# Reworking a Nanobody Interface on a Nucleotidyl Transferase Domain

The target is a polymerase nucleotidyl transferase domain-containing protein from unclassified Bacteroidota.

Target sequence: MRIFDLIVILTLESKDKILNQIRTSVLEILPGSEIILFGSRARNDADDSSDYDLLIILNSSLHSAERLKFQALIRKKLAVQNILADIIVQSRSDIELKKNLPGHIVRSALKEGVSV

Starting nanobody: QVQLQESGGGLVQPGGSLRLSCAASGTNVSLYAMGWYRQAPGKERELVASIRSPYNINYAESVEGRFTISRDNVKNTLYLQMNSLKPEDTAMYYCRDEFHDSWGQGTQVTVSS

A model of the two together, with the target as the first chain:
């Protein structure tokens, strides 16, 4: 096995571990949610200092206070694991309203995002 | 270790339909970017369809409107529904896990009268 091959393998394993930590952490707080990674990490143009931009989609509607509470809880849980994340929690009905709004972050997140 | 097994290819007349399946193990088709590629004799392998999320699905221009990529989390299987098939769609079709850069063995699709 060449050194280049080992570097590629170790890099993929590290990215897989971080995504699994994100998935596990989010689902512990919001079971049944969908998780979309967007931004520079989804485009593969991030450096190691870039935040993970996460759109979390729920089937249930949330009041603004509940949404902010879950965003803070998830961000804190990830920070303990040295994962810096920007969290946007939206209901599926919010997604339907916002996905076609020009300039809205939800539209951008859905167009470039990858499942986590 | 990711393993991908394609099936559902075959011989079909122009205008016909086929549904390709890609059974996966060692990965999760709903949690990682997945794609279908094809390679015709003497040609380079080309992207046919990709699904990065339920909201980020892309098709090659030549198949848009005729093919549909989808995935089944319960069966851990990626699908390609191929409608209105043309002789130009004749190729070996491959499933790919984009994140792990893993390929299946391929399934042959032949569209001919």
């Amino acid at each position: 096995m060449r050194i280049f091959d080992l570097i590629v393998i170790l890099t993929l394993e590290s990215k897989d571990k971080i995504l699994n930590q994100i998935r596990t952490s989010v689902l512990e707080i919001l079971p049944g949610s969908e998780i979309i990674l967007f931004g520079s990490r989804a485009r593969n143009d991030a450096d190691d200092s870039s935040d993970y931009d996460l759109l979390i989609i729920l089937n249930s509607s949330l009041h603004s206070a509940e949404r902010l509470k879950f965003q803070a809880l998830i961000r804190k849980k990830l920070a303990v694991q040295n994962i810096l994340a920007d969290i946007i929690v939206q209901s599926r009905s919010d997604i339907e309203l916002k996905k076609n709004l020009p300039g809205h972050i939800v539209r951008s997140a859905l167009k470039e995002g990858v499942s986590v | 270790q990711v393993q991908l097994q394609e099936s559902g290819g075959g011989l079909v007349q122009p205008g016909g339909s086929l549904r390709l399946s890609c059974a996966a193990s060692g990965t999760n088709v709903s949690l990682y970017a997945m794609g279908w590629y094809r390679q015709a004799p003497g040609k380079e392998r080309e992207l046919v369809a990709s699904i990065r999320s339920p909201y980020n699905i892309n098709y090659a221009e030549s198949v848009e409107g005729r093919f549909t990529i989808s995935r089944d989390n319960v069966k851990n299987t990626l699908y390609l529904q191929m409608n209105s098939l043309k002789p130009e769609d004749t190729a070996m079709y491959y499933c790919r896990d984009e994140f792990h850069d893993s390929w299946g063995q391929g399934t042959q699709v032949t569209v001919s009268s």

Every structure and every binding effect described here was computed; none of these nanobodies was made or measured in a laboratory.

## CDR2 over the strands and the C-terminal tail

Trial 1 combined Y32L/S53G/Y55F, with positions counted along the chain shown. The modelled interface deteriorated, so the starting design stayed the reference. There, Tyr32 in CDR1 hydrogen-bonded to the target's Asp16. In CDR2, Ser53 packed on Val114, while Tyr55 hydrogen-bonded to Glu34 and Arg92 and packed on Glu34, Ile36, Ile57 and Leu110. The variant's placement was too uncertain to read new contacts from. Leu32 and Phe55 both lack the hydroxyl of tyrosine, which may have mattered, but the trial cannot separate the three mutations.

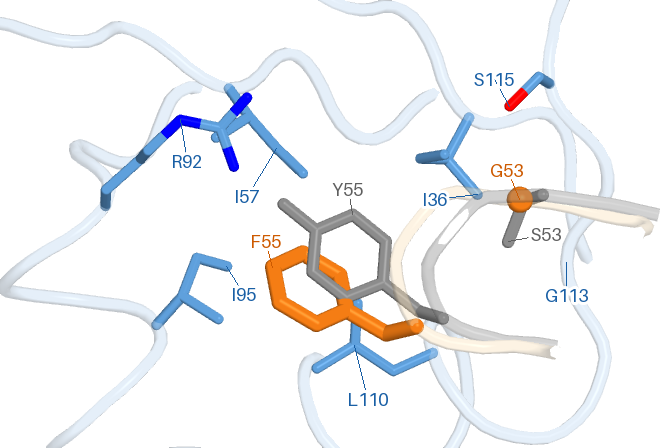
Y55F and S53G beside target residues Ile36, Ile57, Arg92 and Leu110, with the old side chains gray, the new ones orange and the target's residues blue. Here and below, any dashes link polar atoms that lie close in one sampled model; the text counts only contacts that most of the models share.

Trial 2 tested N56W, also in CDR2. This was a poorer predicted binder than the reference. The side chain of Asn56 had hydrogen-bonded to the backbone of the target's Lys111 and Gly113. No reliable position emerged for Trp56. A plausible reason is that tryptophan is far bulkier and lacks the amide group that asparagine offered.

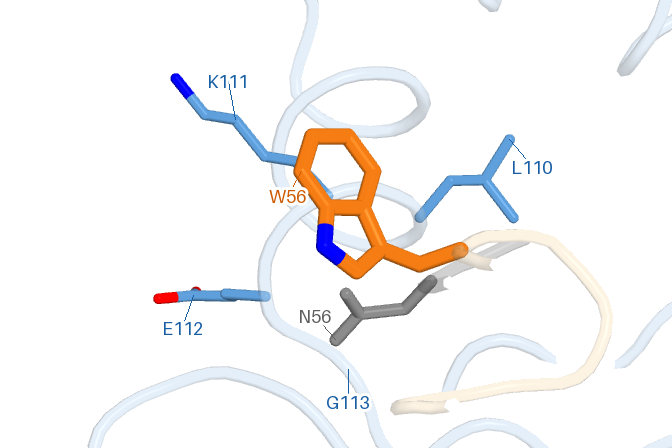
N56W beside target residues Leu110, Lys111, Glu112 and Gly113.

Trial 3 brought together S30L/P54N/Y55V. The predicted effect was negative, and the reference did not change. Ser30 in CDR1 had only grazed the target's Ser115, and Pro54 in CDR2 had made slight contact with Glu34 and Ser115. Tyr55 had far more to lose: its hydrogen bonds to Glu34 and Arg92 and its packing on the strand residues. Valine is smaller and cannot hydrogen-bond through its side chain, a likely handicap, though the blame cannot be assigned within the group. The model gave no trustworthy view of the replacements.

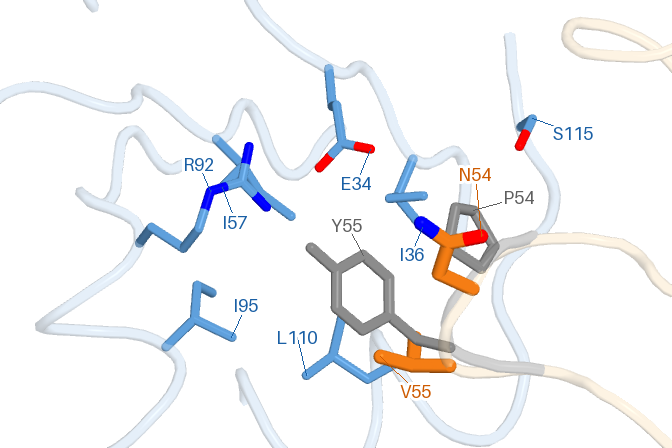
Y55V and P54N, laid onto the earlier design's pose, near target residues Glu34, Ile57, Arg92 and Ser115.

Trial 4 joined S53N/N56I in CDR2 with F99V in CDR3. Predicted affinity decreased. In the reference, Ser53 packed on Val114, Asn56 held the backbone of Lys111 and Gly113, and Phe99 packed on Lys15, Asp16 and Leu19. How the new side chains met the target remained unresolved. Isoleucine has no polar group to replace asparagine's hydrogen bonds, and valine is smaller than phenylalanine, so either could have contributed.

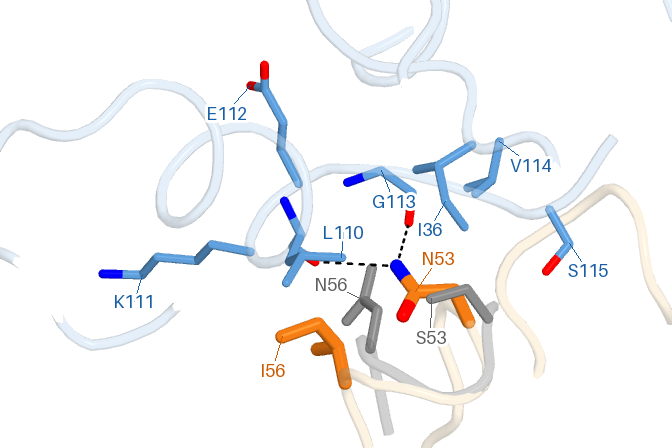
S53N and N56I beside target residues Leu110, Lys111, Gly113 and Val114.

Trial 5 made Y55F alone. The variant was a poorer predicted binder, and the starting design remained the reference. Phenylalanine keeps the aromatic ring but drops the hydroxyl, so it cannot repeat tyrosine's side-chain hydrogen bonds to Glu34 and Arg92. That loss is the likeliest explanation, although the variant's own contacts could not be modelled with confidence.

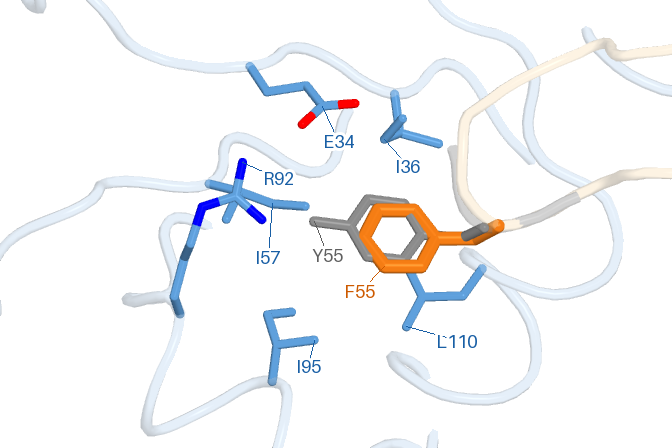
Y55F beside target residues Glu34, Ile57, Arg92 and Leu110.

## CDR3 at Asp16, and CDR2 again

Trial 6 changed a CDR3 residue, F99R. The modelled interface improved by a large margin, and this design became the new reference. Phe99 had packed on Lys15, Asp16 and Leu19; Arg99 instead formed a salt bridge with Asp16. Elsewhere, Tyr55 no longer packed on Ile36. The gain probably reflects the pairing of a positive side chain with a negative one, where phenylalanine had offered no charge.

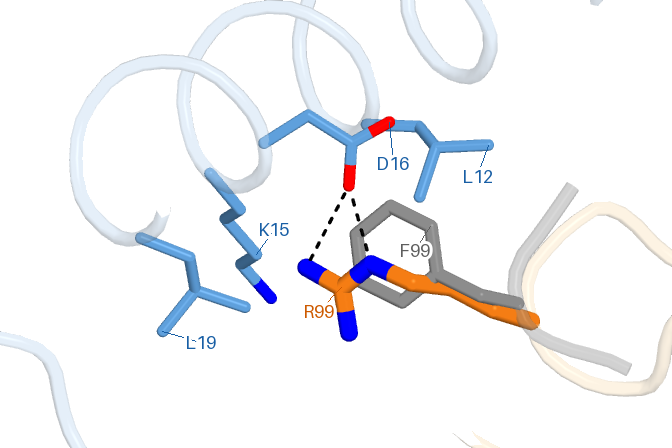
F99R beside target residues Lys15, Asp16 and Leu19.

Trial 7 tested N56Q on the Arg99 design. Predicted affinity decreased sharply. Gln56 only skimmed Leu110 and Lys111, without the hydrogen bonds Asn56 had made to the backbone of Lys111 and Gly113. The surroundings shifted too: Arg52 exchanged its hydrogen bond to the backbone of Ala42 for one to the backbone of Glu112, and Tyr55 lost its hydrogen bond to Glu34. New packing by Leu31 on Leu19 and by Pro54 on Glu34 did not compensate. Glutamine carries the same amide on a longer side chain, so length appears to matter here.

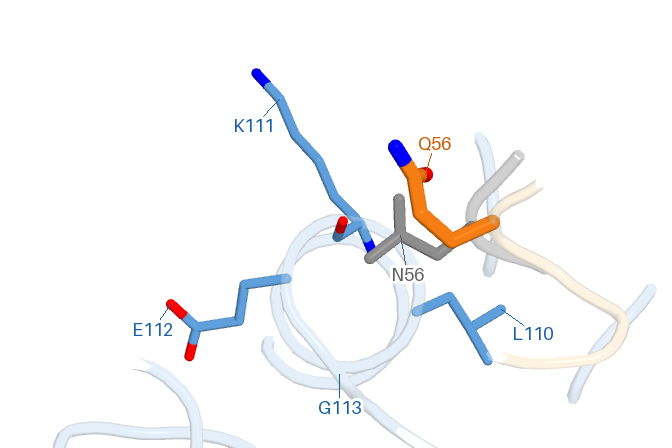
N56Q beside target residues Leu110, Lys111, Glu112 and Gly113.

Trial 8 tried H100R, next to Arg99 in CDR3. The predicted effect was close to neutral, and the reference was kept. His100 had packed on Leu12 and hydrogen-bonded to Asp16; Arg100 made a salt bridge with Asp16, and Tyr55 regained packing on Ile36. Since Arg99 already paired with Asp16, a second positive charge may have had little left to add.

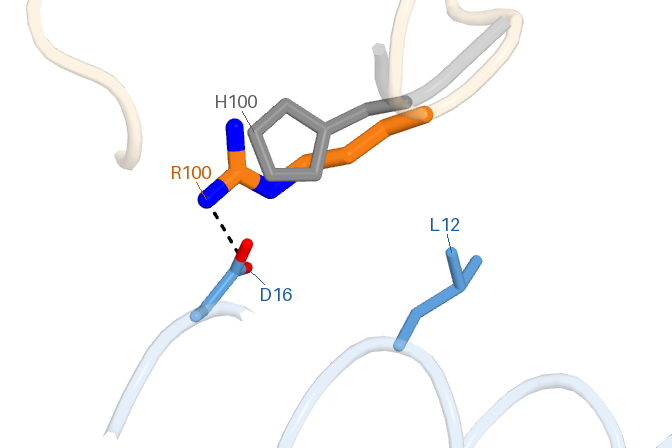
H100R beside target residues Leu12 and Asp16.

Trial 9 grouped A33P/R52D/P54A. It was a far poorer predicted binder than the reference. Ala33 in CDR1 had made only slight contact with Val114, and Pro54 had grazed Glu34 and Ser115. Arg52, in CDR2, was much more engaged: its side chain hydrogen-bonded to the backbone of Ala42 and packed on Val114, while its backbone hydrogen-bonded with that of Ser115. The replacements had no dependable placement. Aspartate is shorter and of opposite charge, a plausible problem, but three mutations changed at once.

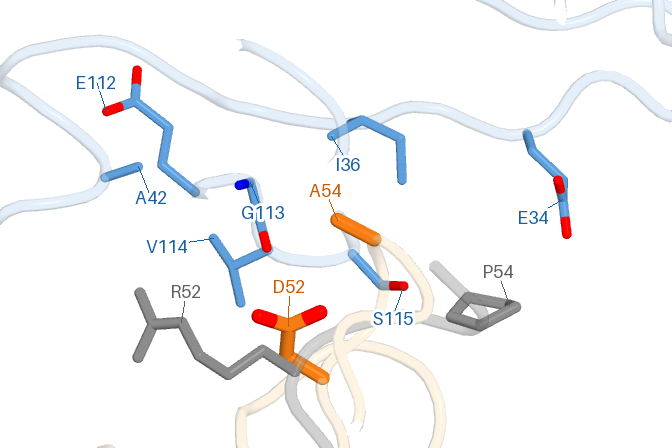
R52D and P54A, laid onto the earlier design's pose, near target residues Glu34, Ala42, Val114 and Ser115.

## Tyr55 and its neighbors in CDR1 and CDR2

Trial 10 made Y55G. The modelled interface deteriorated greatly. In the reference, Tyr55 hydrogen-bonded to Glu34 and Arg92 and packed on Glu34, Ile57 and Leu110. Glycine has no side chain with which to do either, which probably accounts for the drop. The model could not settle where the altered loop would lie.

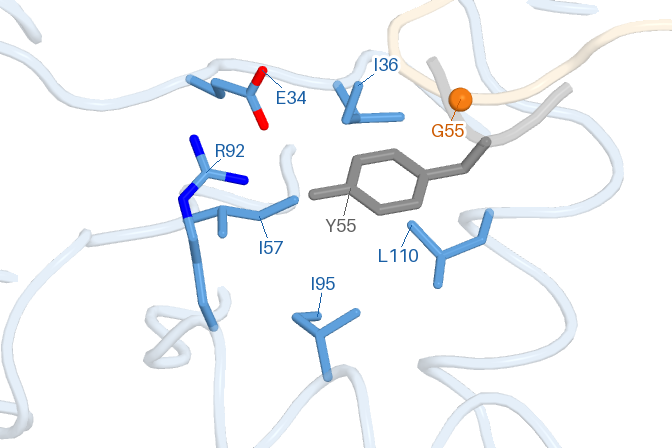
Y55G, laid onto the earlier design's pose, near target residues Glu34, Ile57, Arg92 and Leu110.

Trial 11 changed CDR1 with Y32Q, and the result was a poorer predicted binder. In the reference, Tyr32 packed on Leu19, and its backbone hydrogen-bonded with that of Ser115. Gln32 held no lasting contact with the target, although Tyr55 gained packing on Ile36. A polar side chain is probably less suited than an aromatic one to lying against leucine.

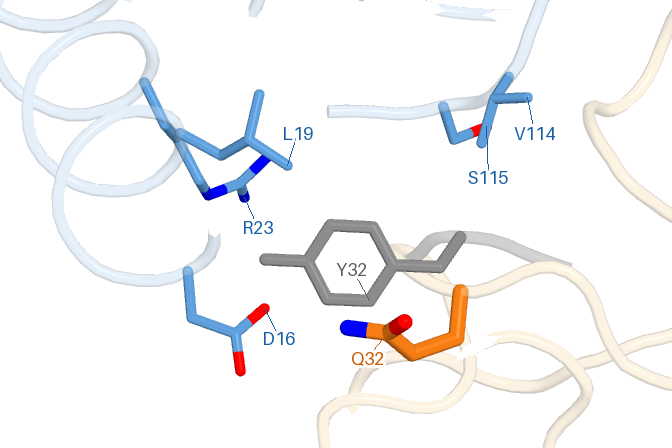
Y32Q beside target residues Asp16, Leu19, Arg23 and Ser115.

Trial 12 put Y55V into the Arg99 design. Predicted affinity fell by a wide margin. Valine can offer a small greasy surface to Ile57 and Leu110, but its side chain cannot hydrogen-bond to Glu34 or Arg92 as tyrosine did. That is a reasonable inference rather than an observed contact change, because the variant's pose was unclear.

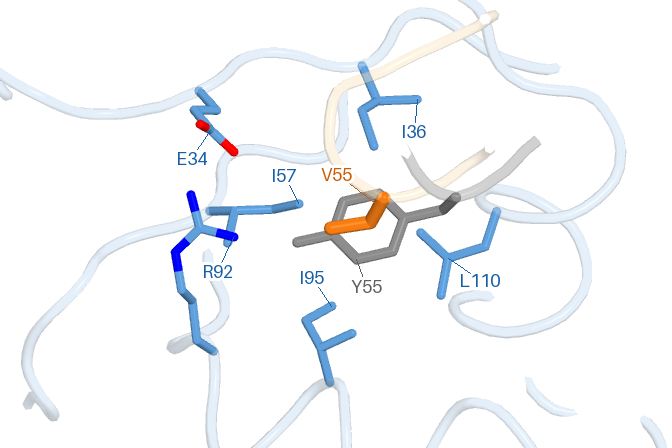
Y55V beside target residues Glu34, Ile57, Arg92 and Leu110.

Trial 13 united L31A/S53G/R99W. The predicted effect was strongly negative. Leu31 in CDR1 had packed on Arg23 and Val116, but Ala31 reached only Val116. Gly53 merely brushed Gly113 and Ser115, where Ser53 had packed on Val114. Trp99 packed on Leu19 and Val114 but gave up the salt bridge with Asp16. Tyr55 also moved, exchanging Glu34, Ile57 and Arg92 for packing on Ile95 and a hydrogen bond to Glu96, while Pro54 gained packing on Ile36. Losing the charge pair is a likely contributor, though its share is unknown.

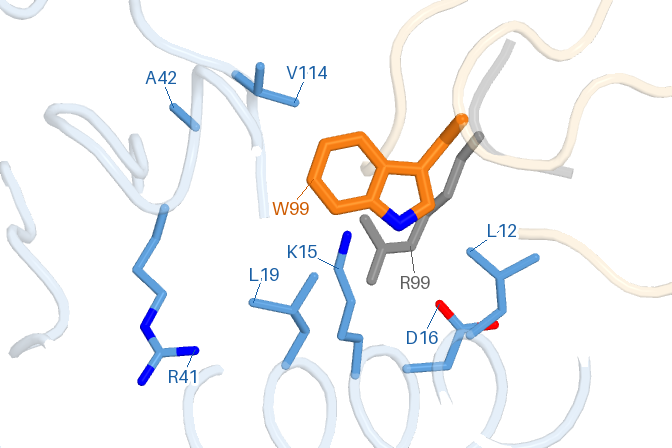
R99W beside target residues Asp16, Leu19, Ala42 and Val114.

Trial 14 tested Y32M. The modelled interface was essentially unchanged in quality, and Tyr32 stayed in the reference. Met32 touched Ser115 only lightly, without tyrosine's packing on Leu19 or the backbone hydrogen bond with Ser115. Those losses would suggest a decline, so the contacts do not explain the even result.

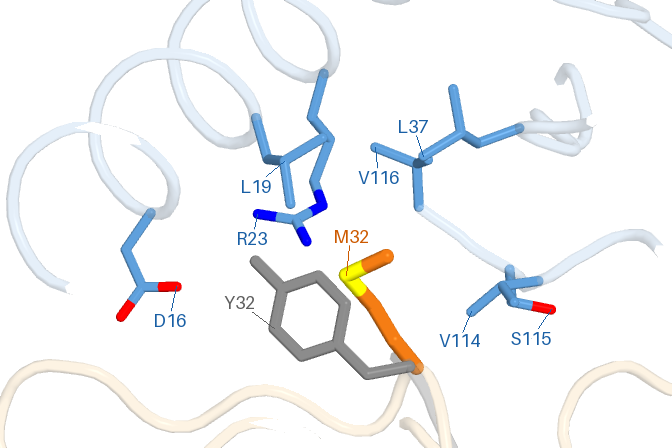
Y32M beside target residues Leu19, Arg23, Val114 and Ser115.

Trial 15 made Y55E. It was a much poorer predicted binder. Glutamate might have paired with Arg92, but it would also have brought a second negative charge near Glu34, and it lacks the ring that packed on Ile57 and Leu110. Either drawback could be responsible; no firm pose was available to decide.

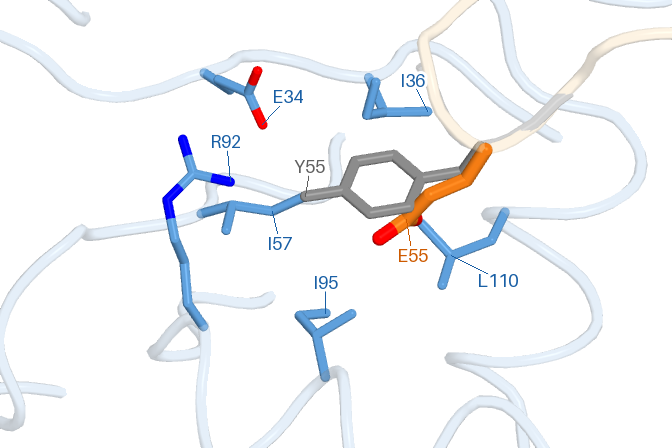
Y55E, laid onto the earlier design's pose, near target residues Glu34, Ile57, Arg92 and Leu110.

Trial 16 isolated R52D from the earlier group. Predicted affinity decreased heavily. Arg52 had held the backbone of Ala42 with its side chain and packed on Val114. Aspartate is probably too short to replace both contacts, though the model left its actual position open.

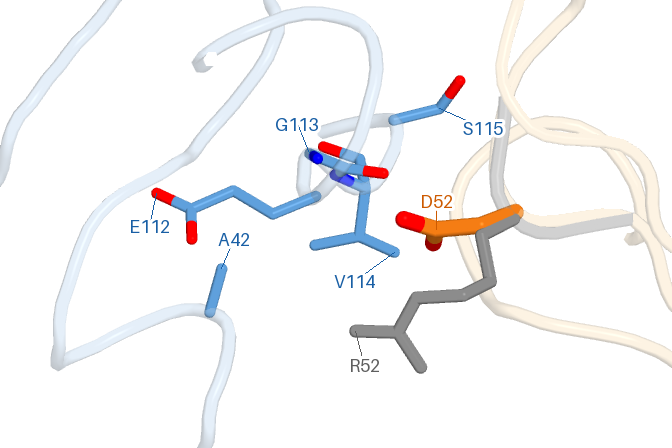
R52D, laid onto the earlier design's pose, near target residues Ala42, Gly113, Val114 and Ser115.

## CDR1 around Arg23 and Leu19

Trial 17 made L31I. The variant and the reference were about equal as predicted binders, and Leu31 was retained. Ile31 packed on Arg23 and Val116 just as leucine had, and Tyr55 gained packing on Ile36. The two side chains are similarly sized and equally greasy, which fits the flat outcome.

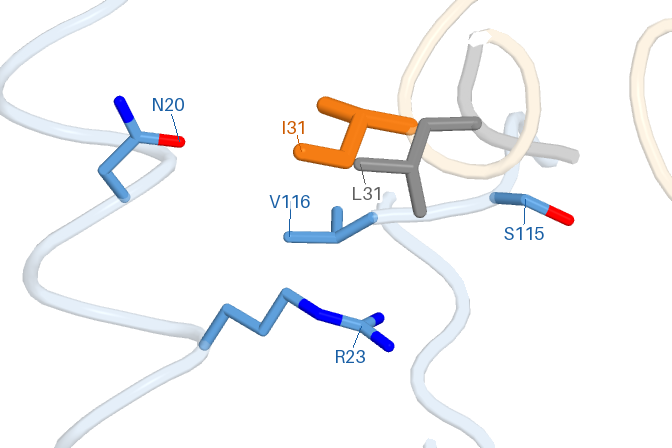
L31I beside target residues Asn20, Arg23, Ser115 and Val116.

Trial 18 made L31Y at the same position. The modelled interface improved, and this design became the reference. Tyr31 still packed on Arg23 and Val116, while Tyr55 gained packing on Ile36 and the framework residue Arg71 gained a hydrogen bond to Ser115. A larger, aromatic side chain may cover Arg23 and Val116 better than leucine.

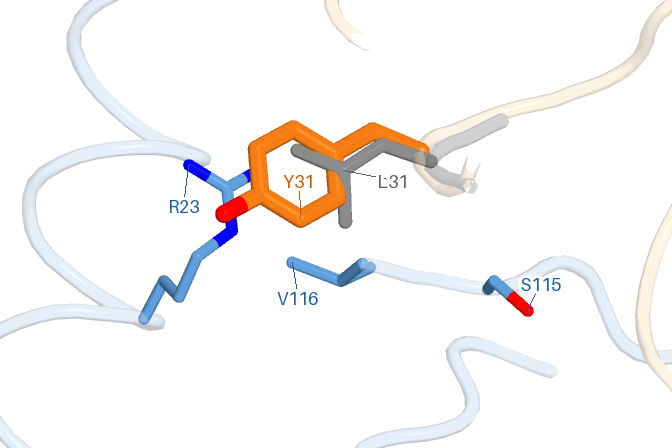
L31Y beside target residues Arg23, Ser115 and Val116.

Trial 19 combined N28R/Y31F/Y32W, all in CDR1. It was a better predicted binder than the reference and replaced it. Asn28 had no steady contact; Arg28 packed on Arg23 despite their like charges. Phe31 packed on Asp16 and Leu19, whereas Tyr31 had packed on Arg23 and Val116. Trp32 gave up tyrosine's hydrogen bond to Arg23 but kept the packing on Leu19 and the backbone hydrogen bond with Ser115, and added packing on Leu37, Ala42 and Val114. Tryptophan's large aromatic surface probably suits that greasy patch, but the contributions of the three mutations remain unseparated.

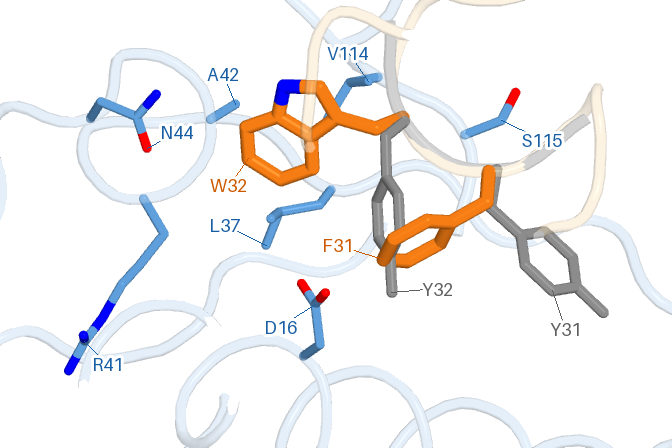
Y32W and Y31F beside target residues Asp16, Leu37, Ala42 and Val114.

## The resulting design

The trial 19 design was the best overall, with a far better predicted interface than the starting nanobody. It differs from the start by N28R/L31F/Y32W/F99R.

Final nanobody: QVQLQESGGGLVQPGGSLRLSCAASGTRVSFWAMGWYRQAPGKERELVASIRSPYNINYAESVEGRFTISRDNVKNTLYLQMNSLKPEDTAMYYCRDERHDSWGQGTQVTVSS

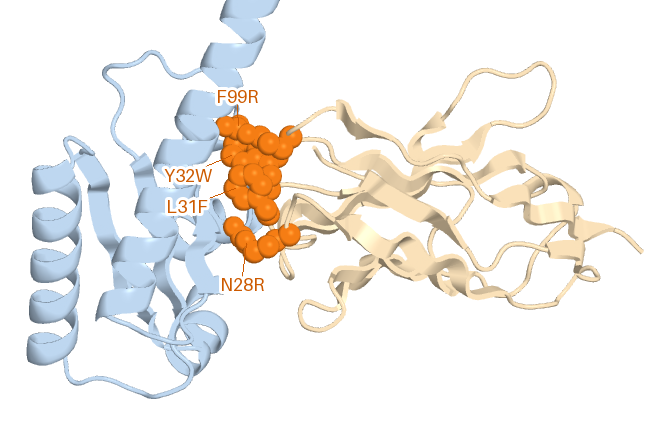
The whole final complex, with the target pale blue, the binder pale orange and the side chains that differ from the start shown as orange spheres.

## What this target wants from a binder

The predictions favor a positive side chain at position 99, facing the target's Asp16. Arginine there brought a large gain on its own. At position 100, histidine and arginine scored alike in the model.

CDR2 is the part to preserve. The predictions favor tyrosine at 55, which joins an aromatic ring to a hydroxyl: phenylalanine, valine, glycine and glutamate were each worse when tested alone. They favor asparagine at 56, where its side chain meets the backbone of Lys111 and Gly113; tryptophan and the longer glutamine both fell short. Arginine at 52 also appears important, and aspartate there is best avoided.

In CDR1, position 31 favors a large aromatic side chain. Tyrosine improved on leucine, while isoleucine only matched it; phenylalanine is supported only as part of a group. Position 32 is less settled. Glutamine was unfavorable and methionine neutral, while tryptophan appeared only in the successful final combination and leucine only in an unsuccessful one.

Changes at 28, 30, 33, 53 and 54 were tried only alongside others, so their separate effects remain open.